The target is a protein-L-isoaspartate O-methyltransferase from Betaproteobacteria, a member of an enzyme family that helps repair aged proteins.

Target sequence: MNIEQVRFNMVEQQIRTWDVLDTDVLDLLHVIKRETFVPTEQREYALMDIETPLTPVSKTQKMWSPRMEARILQDIALDGSEHVLEVGTGSGYLTALLAARSNKVTSVEIDPALTAFAAENLRRAKINNVSPHTGDAAHGFASAGPFDVMVFTGSMEVVPEAALTQLKAGGKLFAIVGKAPTMYAKILRKSAGGMITERTLFETQVAALENAARAPAFIF

The site is largely helical. It combines charged target residues (Glu4, Glu12, Asp24, Asp27, Arg101) with nonpolar ones (Phe8, Leu28, Val31, Ala100), bordered by loops carrying Ile32, Lys33, Asp79, Ser102 and Ile127. A 67-residue minibinder meets it through its own second and third helices.

Starting binder: MSRDEEIKELAKEFATSEKARRRLFQLLGKMGVPIEVYRKIKELQKEDKDLRPDVIMEVLKEFLKNQ

Predicted complex (target, then binder):
């Protein structure tokens, strides 16, 4: 079975079956080749329904599964006009998906080795509307903001107020919020008047974002 | 079937067949065309959901000539 048939099966049998129905998202998965964003030794596993390791030694430096990344791209619902902040560049695969559906992506990665890895992957894929940075953006990246969309690629206990301040009116923020084993994927929206509402998408569990915001201790 | 003939056949069904559209993007991906082709086709679809085959082929002609 050739790689294009494997990709077709991934889309039709793993991703569509998890309520990813947006045809623009599904079409994109054939154009941006996930296996070119993984370490060489992981390429045979790249299209499996798993989190793909990015380093041999880290248990937390993994790509999210193909269906997770596709579902997030669908639920954020980009229209092509957005300036997106991505926190946690990783391999650059989700970065590339976001870039294909938005005006530009500022992507921040705390590990400079992963920043370099992602930048090379994006260059090979000829993705030209990404600004990669090394830094700690757990609370946002104000120097490049404000943003139409903000995407956090690791979990946090609470969404920090600093991140919400950097979101434009009418903007959306995606985060996985909670503490293992109970976490929820959420979209927060800022109204024209600055009010924040949220929508819970699904329950999941992922590695915590480095330096992620924590809920304050309660004293009753 | 040649690559060009397959592209033309898929373009005829682009607006009416999800499978034909998906196969077209699969073929474009295999050929390594720039992501700008995807972006342009999706931009045109926003303007006209019944995107005609000749419009699709016109977008593709520019990029395929550089292959």
């Amino acid at each position: 079975m050739n790689i294009e048939q494997v990709r077709f099966n991934m889309v039709e049998q793993q991703i569509r079956t998890w309520d990813v129905l947006d045809t623009d998202v599904l079409d994109l998965l054939h154009v941006i080749k996930r296996e070119t964003f993984v370490p060489t030794e992981q390429r045979e596993y790249a299209l499996m329904d798993i989190e793909t390791p990015l380093t041999p030694v880290s248990k937390t430096q993994k790509m999210w599964s193909p269906r997770m990344e596709a579902r997030i791209l669908q639920d954020i619902a980009l229209d092509g006009s957005e300036h997106v902040l991505e926190v946690g560049t990783g391999s650059g695969y989700l970065t590339a998906l976001l870039a294909a559906r938005s005006n530009k992506v500022t992507s921040v990665e705390i590990d400079p080795a992963l920043t370099a890895f992602a930048a090379e992957n994006l260059r090979r894929a000829k993705i030209n509307n990404v600004s990669p940075h090394t830094g700690d953006a757990a609370h946002g990246f104000a120097s490049a903001g404000p943003f139409d969309v903000m995407v956090f690629t690791g979990s946090m206990e609470v969404v920090p107020e600093a991140a919400l301040t950097q979101l434009k009116a009418g903007g959306k923020l995606f985060a996985i919020v909670g503490k293992a084993p109970t976490m929820y994927a959420k979209i927060l929206r800022k109204s024209a008047g600055g009010m924040i509402t949220e929508r819970t998408l699904f329950e999941t569990q992922v590695a915590a974002l480095e330096n992620a915001a924590r809920a304050p201790a309660f004293i009753f | 079937m040649s690559r060009d003939e397959e592209i033309k056949e898929l373009a005829k069904e682009f607006a009416t067949s999800e499978k034909a559209r998906r196969r077209l993007f699969q073929l474009l991906g295999k050929m390594g065309v720039p992501i700008e082709v995807y972006r342009k086709i999706k931009e045109l679809q926003k303007e006209d959901k019944d995107l005609r085959p000749d419009v699709i082929m016109e977008v593709l002609k520019e990029f395929l000539k550089n292959q």

All structures here are models, so every effect on binding is computed rather than measured. Substitutions are always in the binder, and each mutant is compared with the parent sequence, meaning the best design up to that point.

Q: What happens with Q26N in helix 2 and K42R in helix 3?

A: The pair is predicted to be severely damaging. Gln26 hydrogen-bonds to the target's Glu4 backbone, and Asn26 bonds to both Glu4 and Lys33. However, Lys42 forms salt bridges with target Asp24 and Asp27, whereas Arg42 keeps only Asp24 and approaches the positive target Arg101. Binder Tyr38 also loses some packing. Poorer charge pairing is a plausible cause, though Asn26 may contribute.

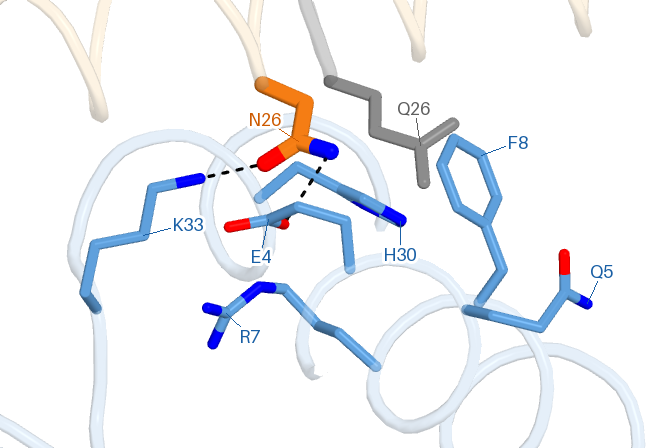
Q26N near target Glu4, Phe8, His30 and Lys33, with the old side chain gray, the new one orange and target residues blue. Dashes in these pictures mark polar contacts in a single prediction; the text counts only contacts that most of the models share.

Q: How do R21S and F25V, both in helix 2, affect the complex?

A: The mutant is expected to be a far weaker binder, with no reliable placement on the target. In the parent, Arg21 forms a salt bridge with target Asp27, and Phe25 lies against Asp27 and Val31. The shorter replacements probably cannot reach these partners.

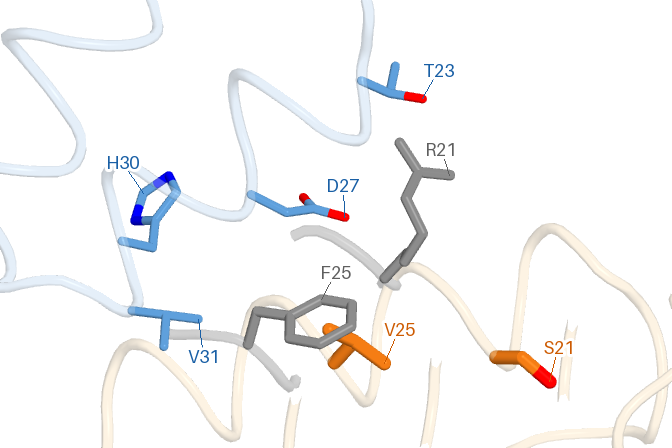
R21S and F25V beside target Thr23, Asp27, His30 and Val31.

Q: What follows from R22M in helix 2 with Q45N in helix 3?

A: They are predicted to be tolerated, and the parent is kept. Arg22 pairs with target Glu12 but also sits near the like-charged Arg16. Met22 gives up both, resting on target Phe8 and His30, so the loss and relief may cancel. Asn45 drops a faint contact with target Asp24, and binder Lys46 loses its bond to the target's Asp79 backbone.

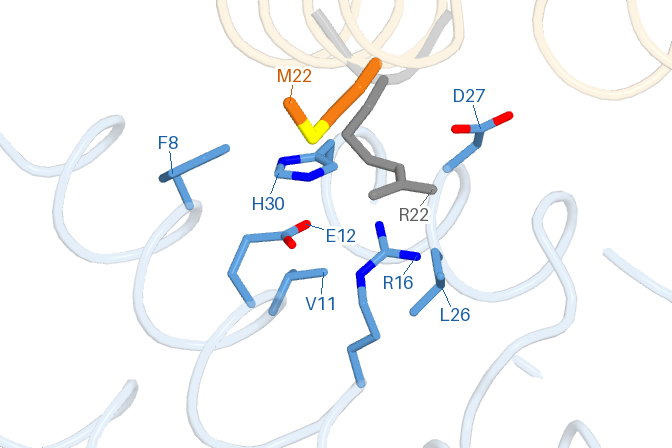
R22M among target Phe8, Glu12, Arg16 and His30.

Q: What is the effect of E18W and G29E in helix 2?

A: The modelled interaction gets weaker. Glu18 only grazes target Thr23, while Trp18 spreads over Phe8, Val11, Glu12, Arg16 and His30 and hydrogen-bonds to Asp27. Glu29 replaces glycine's backbone bond to target Lys33 with a salt bridge, but lies near the negative Glu4. Meanwhile, binder Arg22 loses target Glu12, and binder Phe25 leaves Asp27. The added contacts may not repay this disturbance.

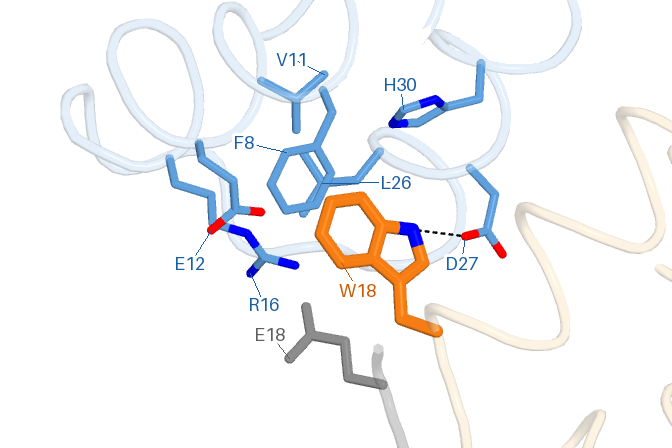
E18W with target Phe8, Val11, Glu12, Arg16, Asp27 and His30.

Q: How does the binder fare with K30W in helix 2 and Y38F in helix 3?

A: This combination is expected to reduce affinity sharply, and no dependable complex emerges. Lys30 touches target Glu4. Tyr38 lies against target Asp27, Leu28, Val31 and Arg101 and hydrogen-bonds to the Asp24 backbone. Phenylalanine lacks the hydroxyl for that bond, although the bulky Trp30 could also be responsible.

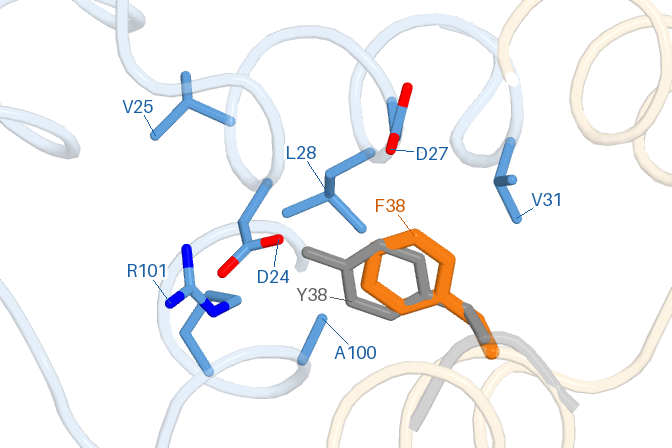
Y38F surrounded by target Asp24, Asp27, Leu28, Val31 and Arg101.

Q: What about K30R in helix 2 together with R39N in helix 3?

A: A much weaker binder is predicted, and its position is uncertain. Arg30 preserves the charge of the lysine that touches target Glu4. Asn39 is the larger change: Arg39 hydrogen-bonds to the backbone of target Ala99, Ala100 and Ser102, and a short, neutral side chain may be unable to do so.

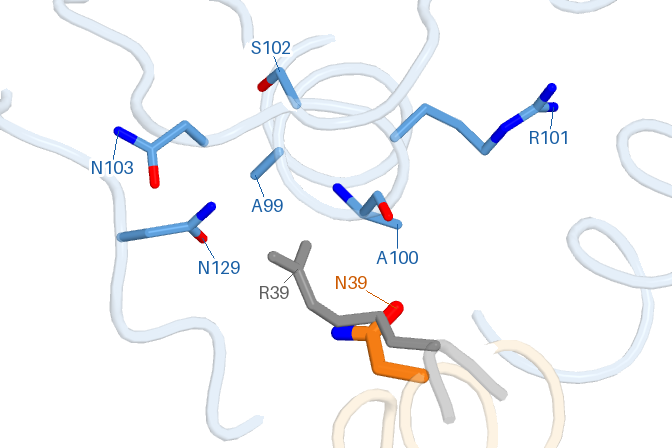
R39N facing target Ala99, Ala100, Arg101 and Ser102.

Q: What results from combining R22Y and F25V in helix 2?

A: The modelled interaction gets far weaker, with no convincing docked arrangement. Tyrosine cannot form Arg22's salt bridge to target Glu12, and valine offers less surface than Phe25 to target Asp27 and Val31. Since the Met22 mutant manages without that bridge and both Val25 mutants fare badly, suspicion falls on Val25.

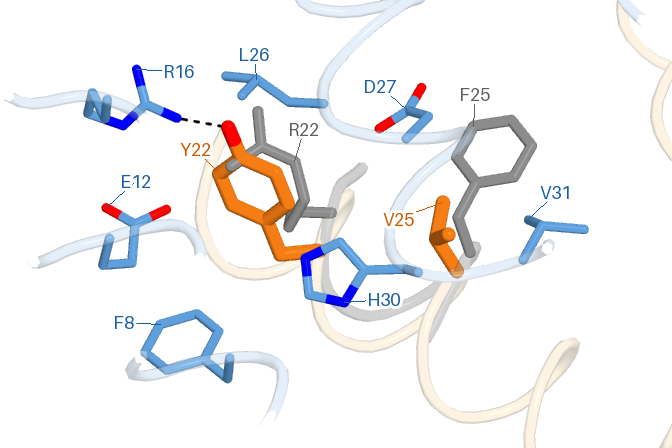
R22Y and F25V near target Glu12, Arg16, Asp27, His30 and Val31.

Q: How does the interface respond to Q26E in helix 2 and R39K in helix 3?

A: Predicted affinity is about the same, so the parent stays. Glu26 keeps target His30 but loses Phe8 and the bond to Glu4. Lys39 still packs against target Ala100 and retains arginine's backbone bonds to Ala99 and Ser102. A long, positive hydrogen-bond donor seems sufficient here, consistent with the poor showing of the Asn39 mutant.

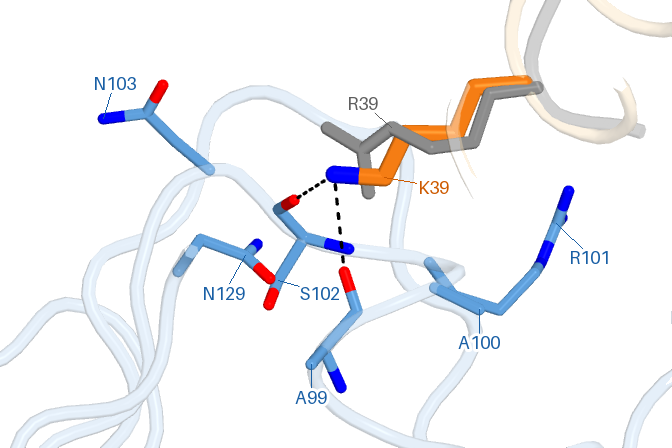
R39K beside target Ala99, Ala100 and Ser102.

Q: What do K30E in helix 2 and I35V in helix 3 do?

A: They are predicted to be advantageous, and this mutant becomes the parent sequence. Glu30 touches target Glu4 as lysine did, despite the charge reversal. Val35 keeps isoleucine's hydrophobic contacts with target Ile32 and Ile127 but no longer reaches Ala100. These contacts do not explain the gain, and neither substitution is tested alone.

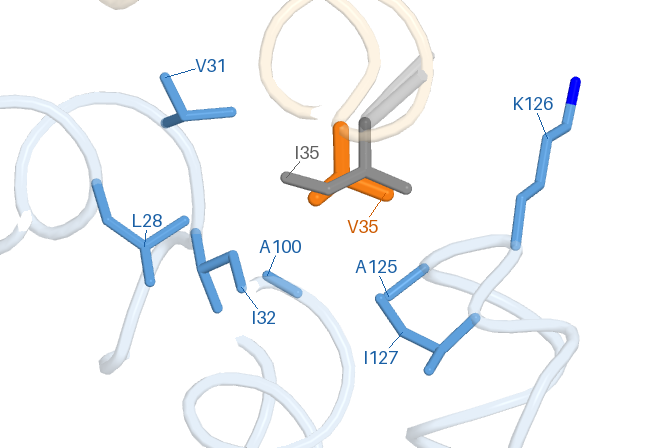
I35V near target Ile32, Ala100 and Ile127.

Q: What comes of A11V in helix 1 and E43R in helix 3?

A: These are expected to enhance affinity, and both join the parent sequence. Neither position makes a lasting target contact before or after. An indirect effect on the binder's own packing or overall charge is possible, but the interface offers no explanation.

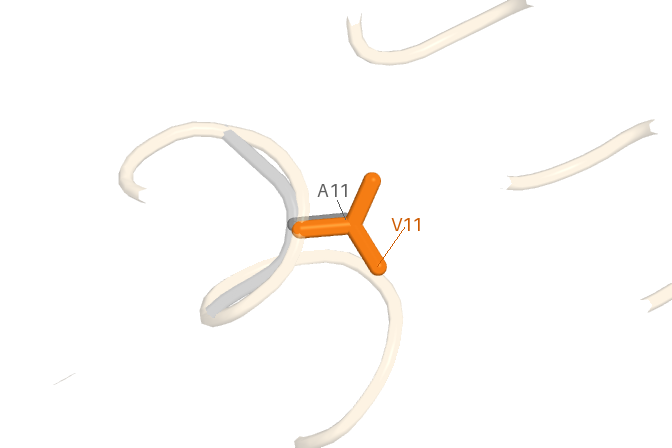
A11V in the binder, with no target residue near enough to appear.

Q: How does R22I in helix 2 combine with K42R in helix 3?

A: The result is expected to be a much weaker binder. Ile22 exchanges arginine's salt bridge to target Glu12 for packing on Phe8 and His30, much as the tolerated Met22 does. Arg42 again holds target Asp24 but loses Asp27. New salt bridges, from binder Glu18 to target Arg16 and binder Arg21 to target Asp27, apparently do not compensate. Both Arg42 mutants also lose binder Gly29's bond to target Lys33, suggesting that arginine unsettles the wider fit.

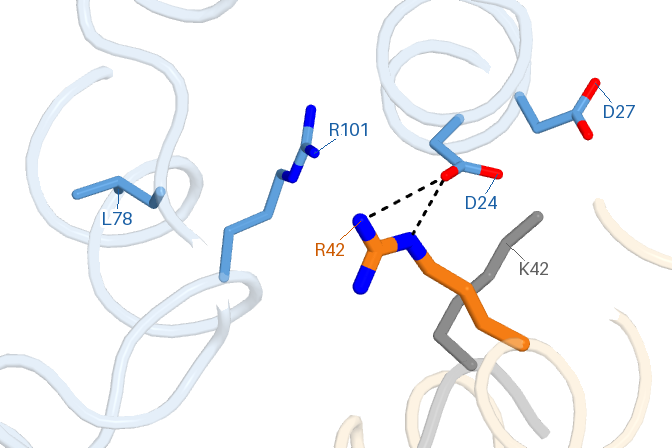
K42R with target Asp24, Asp27 and Arg101.

Q: What changes with V37I and Q45Y, both in helix 3?

A: The modelled interaction gets stronger, and both are carried forward. Position 37 has no persistent target contact with either residue, and Tyr45 loses glutamine's marginal touch on target Asp24. The only addition is binder Arg22 settling against target Thr23. The larger side chains might brace the binder's fold, but the contacts leave the cause open.

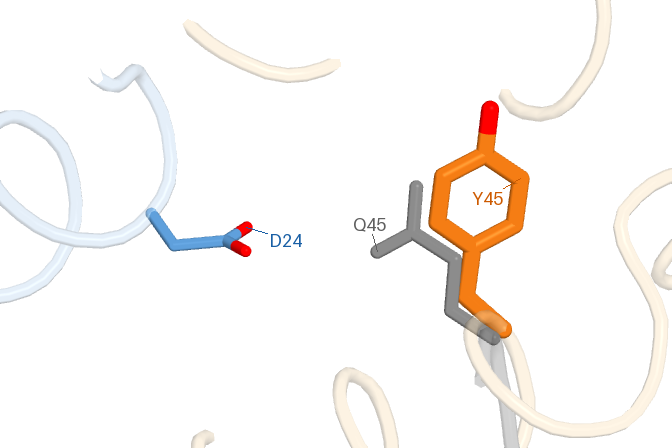
Q45Y near target Asp24.

Q: What is the outcome of P34V, in the loop before helix 3, with Y38F?

A: The pair is predicted to be highly damaging, leaving no credible bound arrangement. Pro34 only brushes target Val31, though its rigidity may shape the loop. Phe38 again removes the hydroxyl that bonds to the target's Asp24 backbone. Two poor results with different partners implicate that hydroxyl without isolating it.

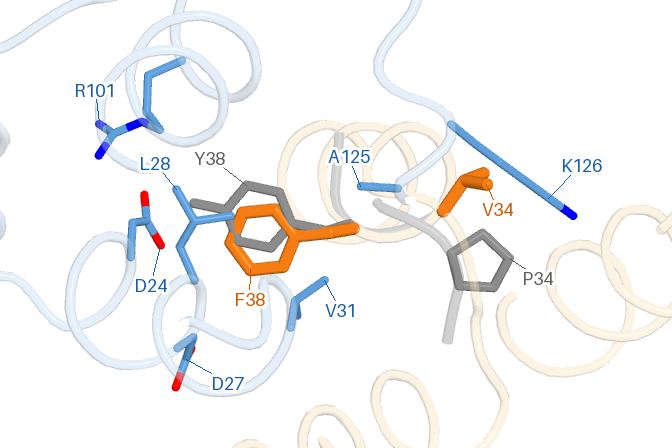
P34V and Y38F near target Asp24, Asp27, Leu28, Val31 and Arg101.

Q: How do the ring exchanges F25W in helix 2 and Y38H in helix 3 compare with the parent?

A: They are expected to reduce affinity greatly. Trp25 rests on target Asp27 just as Phe25 does. His38 retains target Leu28 and Val31 but loses tyrosine's contacts with Asp27, Ala100 and Arg101, along with the Asp24 backbone bond. The smaller ring probably cannot span this patch.

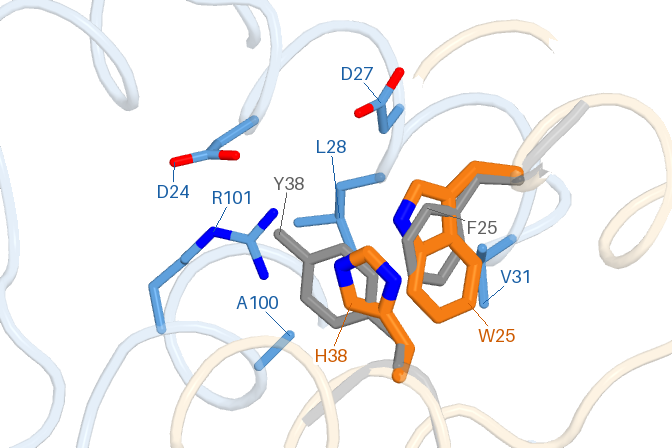
F25W and Y38H with target Asp24, Asp27, Leu28, Val31, Ala100 and Arg101.

Q: What if the same positions receive F25R and Y38R?

A: Modelled binding becomes far weaker, and the binder finds no well-defined position. Arginine might seem a good partner for target Asp27, which both original rings touch. However, flexible, charged chains probably replace those rings poorly, especially where Tyr38 covers the nonpolar target Leu28 and Val31.

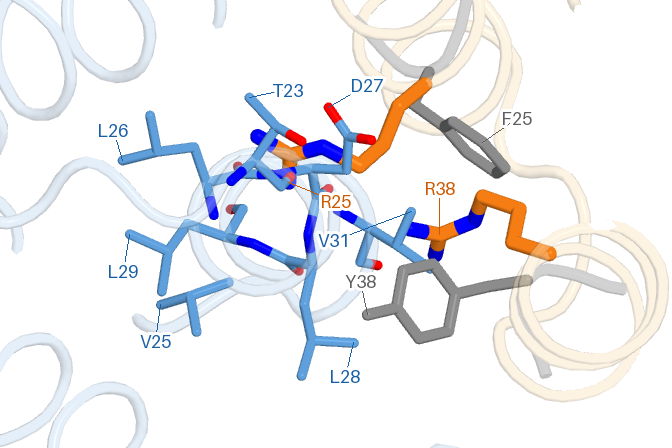
F25R and Y38R overlaid on the parent's pose, near target Asp27, Leu28 and Val31.

Q: What is the effect of F25L in helix 2 with K46D in helix 3?

A: They are predicted to be very damaging, with no trustworthy model of the complex. Leucine is hydrophobic but lacks the flat ring that Phe25 lays against target Asp27. Aspartate cannot donate Lys46's hydrogen bond to the target's Asp79 backbone, and it brings negative charge toward an acidic residue. Losing that bond is tolerated in the R22M/Q45N mutant, so the missing ring or the new charge seems likelier to matter.

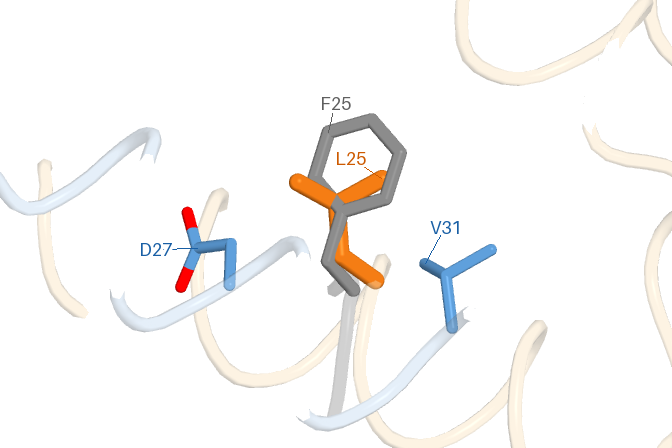
F25L beside target Asp27 and Val31.

The best design overall carries A11V, K30E, I35V, V37I, E43R and Q45Y. It is expected to be a far stronger binder than the starting design, and its interface is modelled with confidence.

Final binder: MSRDEEIKELVKEFATSEKARRRLFQLLGEMGVPVEIYRKIKRLYKEDKDLRPDVIMEVLKEFLKNQ

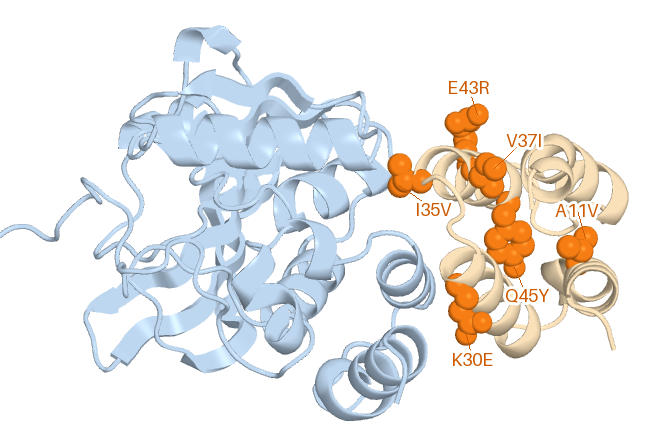
The final complex, with the target pale blue, the binder pale orange and side chains that differ from the start as orange spheres.

Although substitutions are only tested in pairs, the predictions favor a consistent binder core. They favor tyrosine at 38, covering target Leu28 and Val31 and bonding to the Asp24 backbone, and phenylalanine at 25, against target Asp27. Position 42 is best served by lysine, which bridges target Asp24 and Asp27. Position 39 suits arginine or lysine, reaching the target backbone around Ala99 and Ser102, and position 35 suits a compact hydrophobic residue against target Ile32 and Ile127.

Binder positions 22 and 26 appear more forgiving, and the predicted gains come with changes at the rim or away from the target. The models argue against replacing either central ring, putting arginine at 42 or shortening 39 to asparagine. They also counsel caution with acidic residues at 29 or 46, and with bulk at 18 that adds contacts while established ones are lost.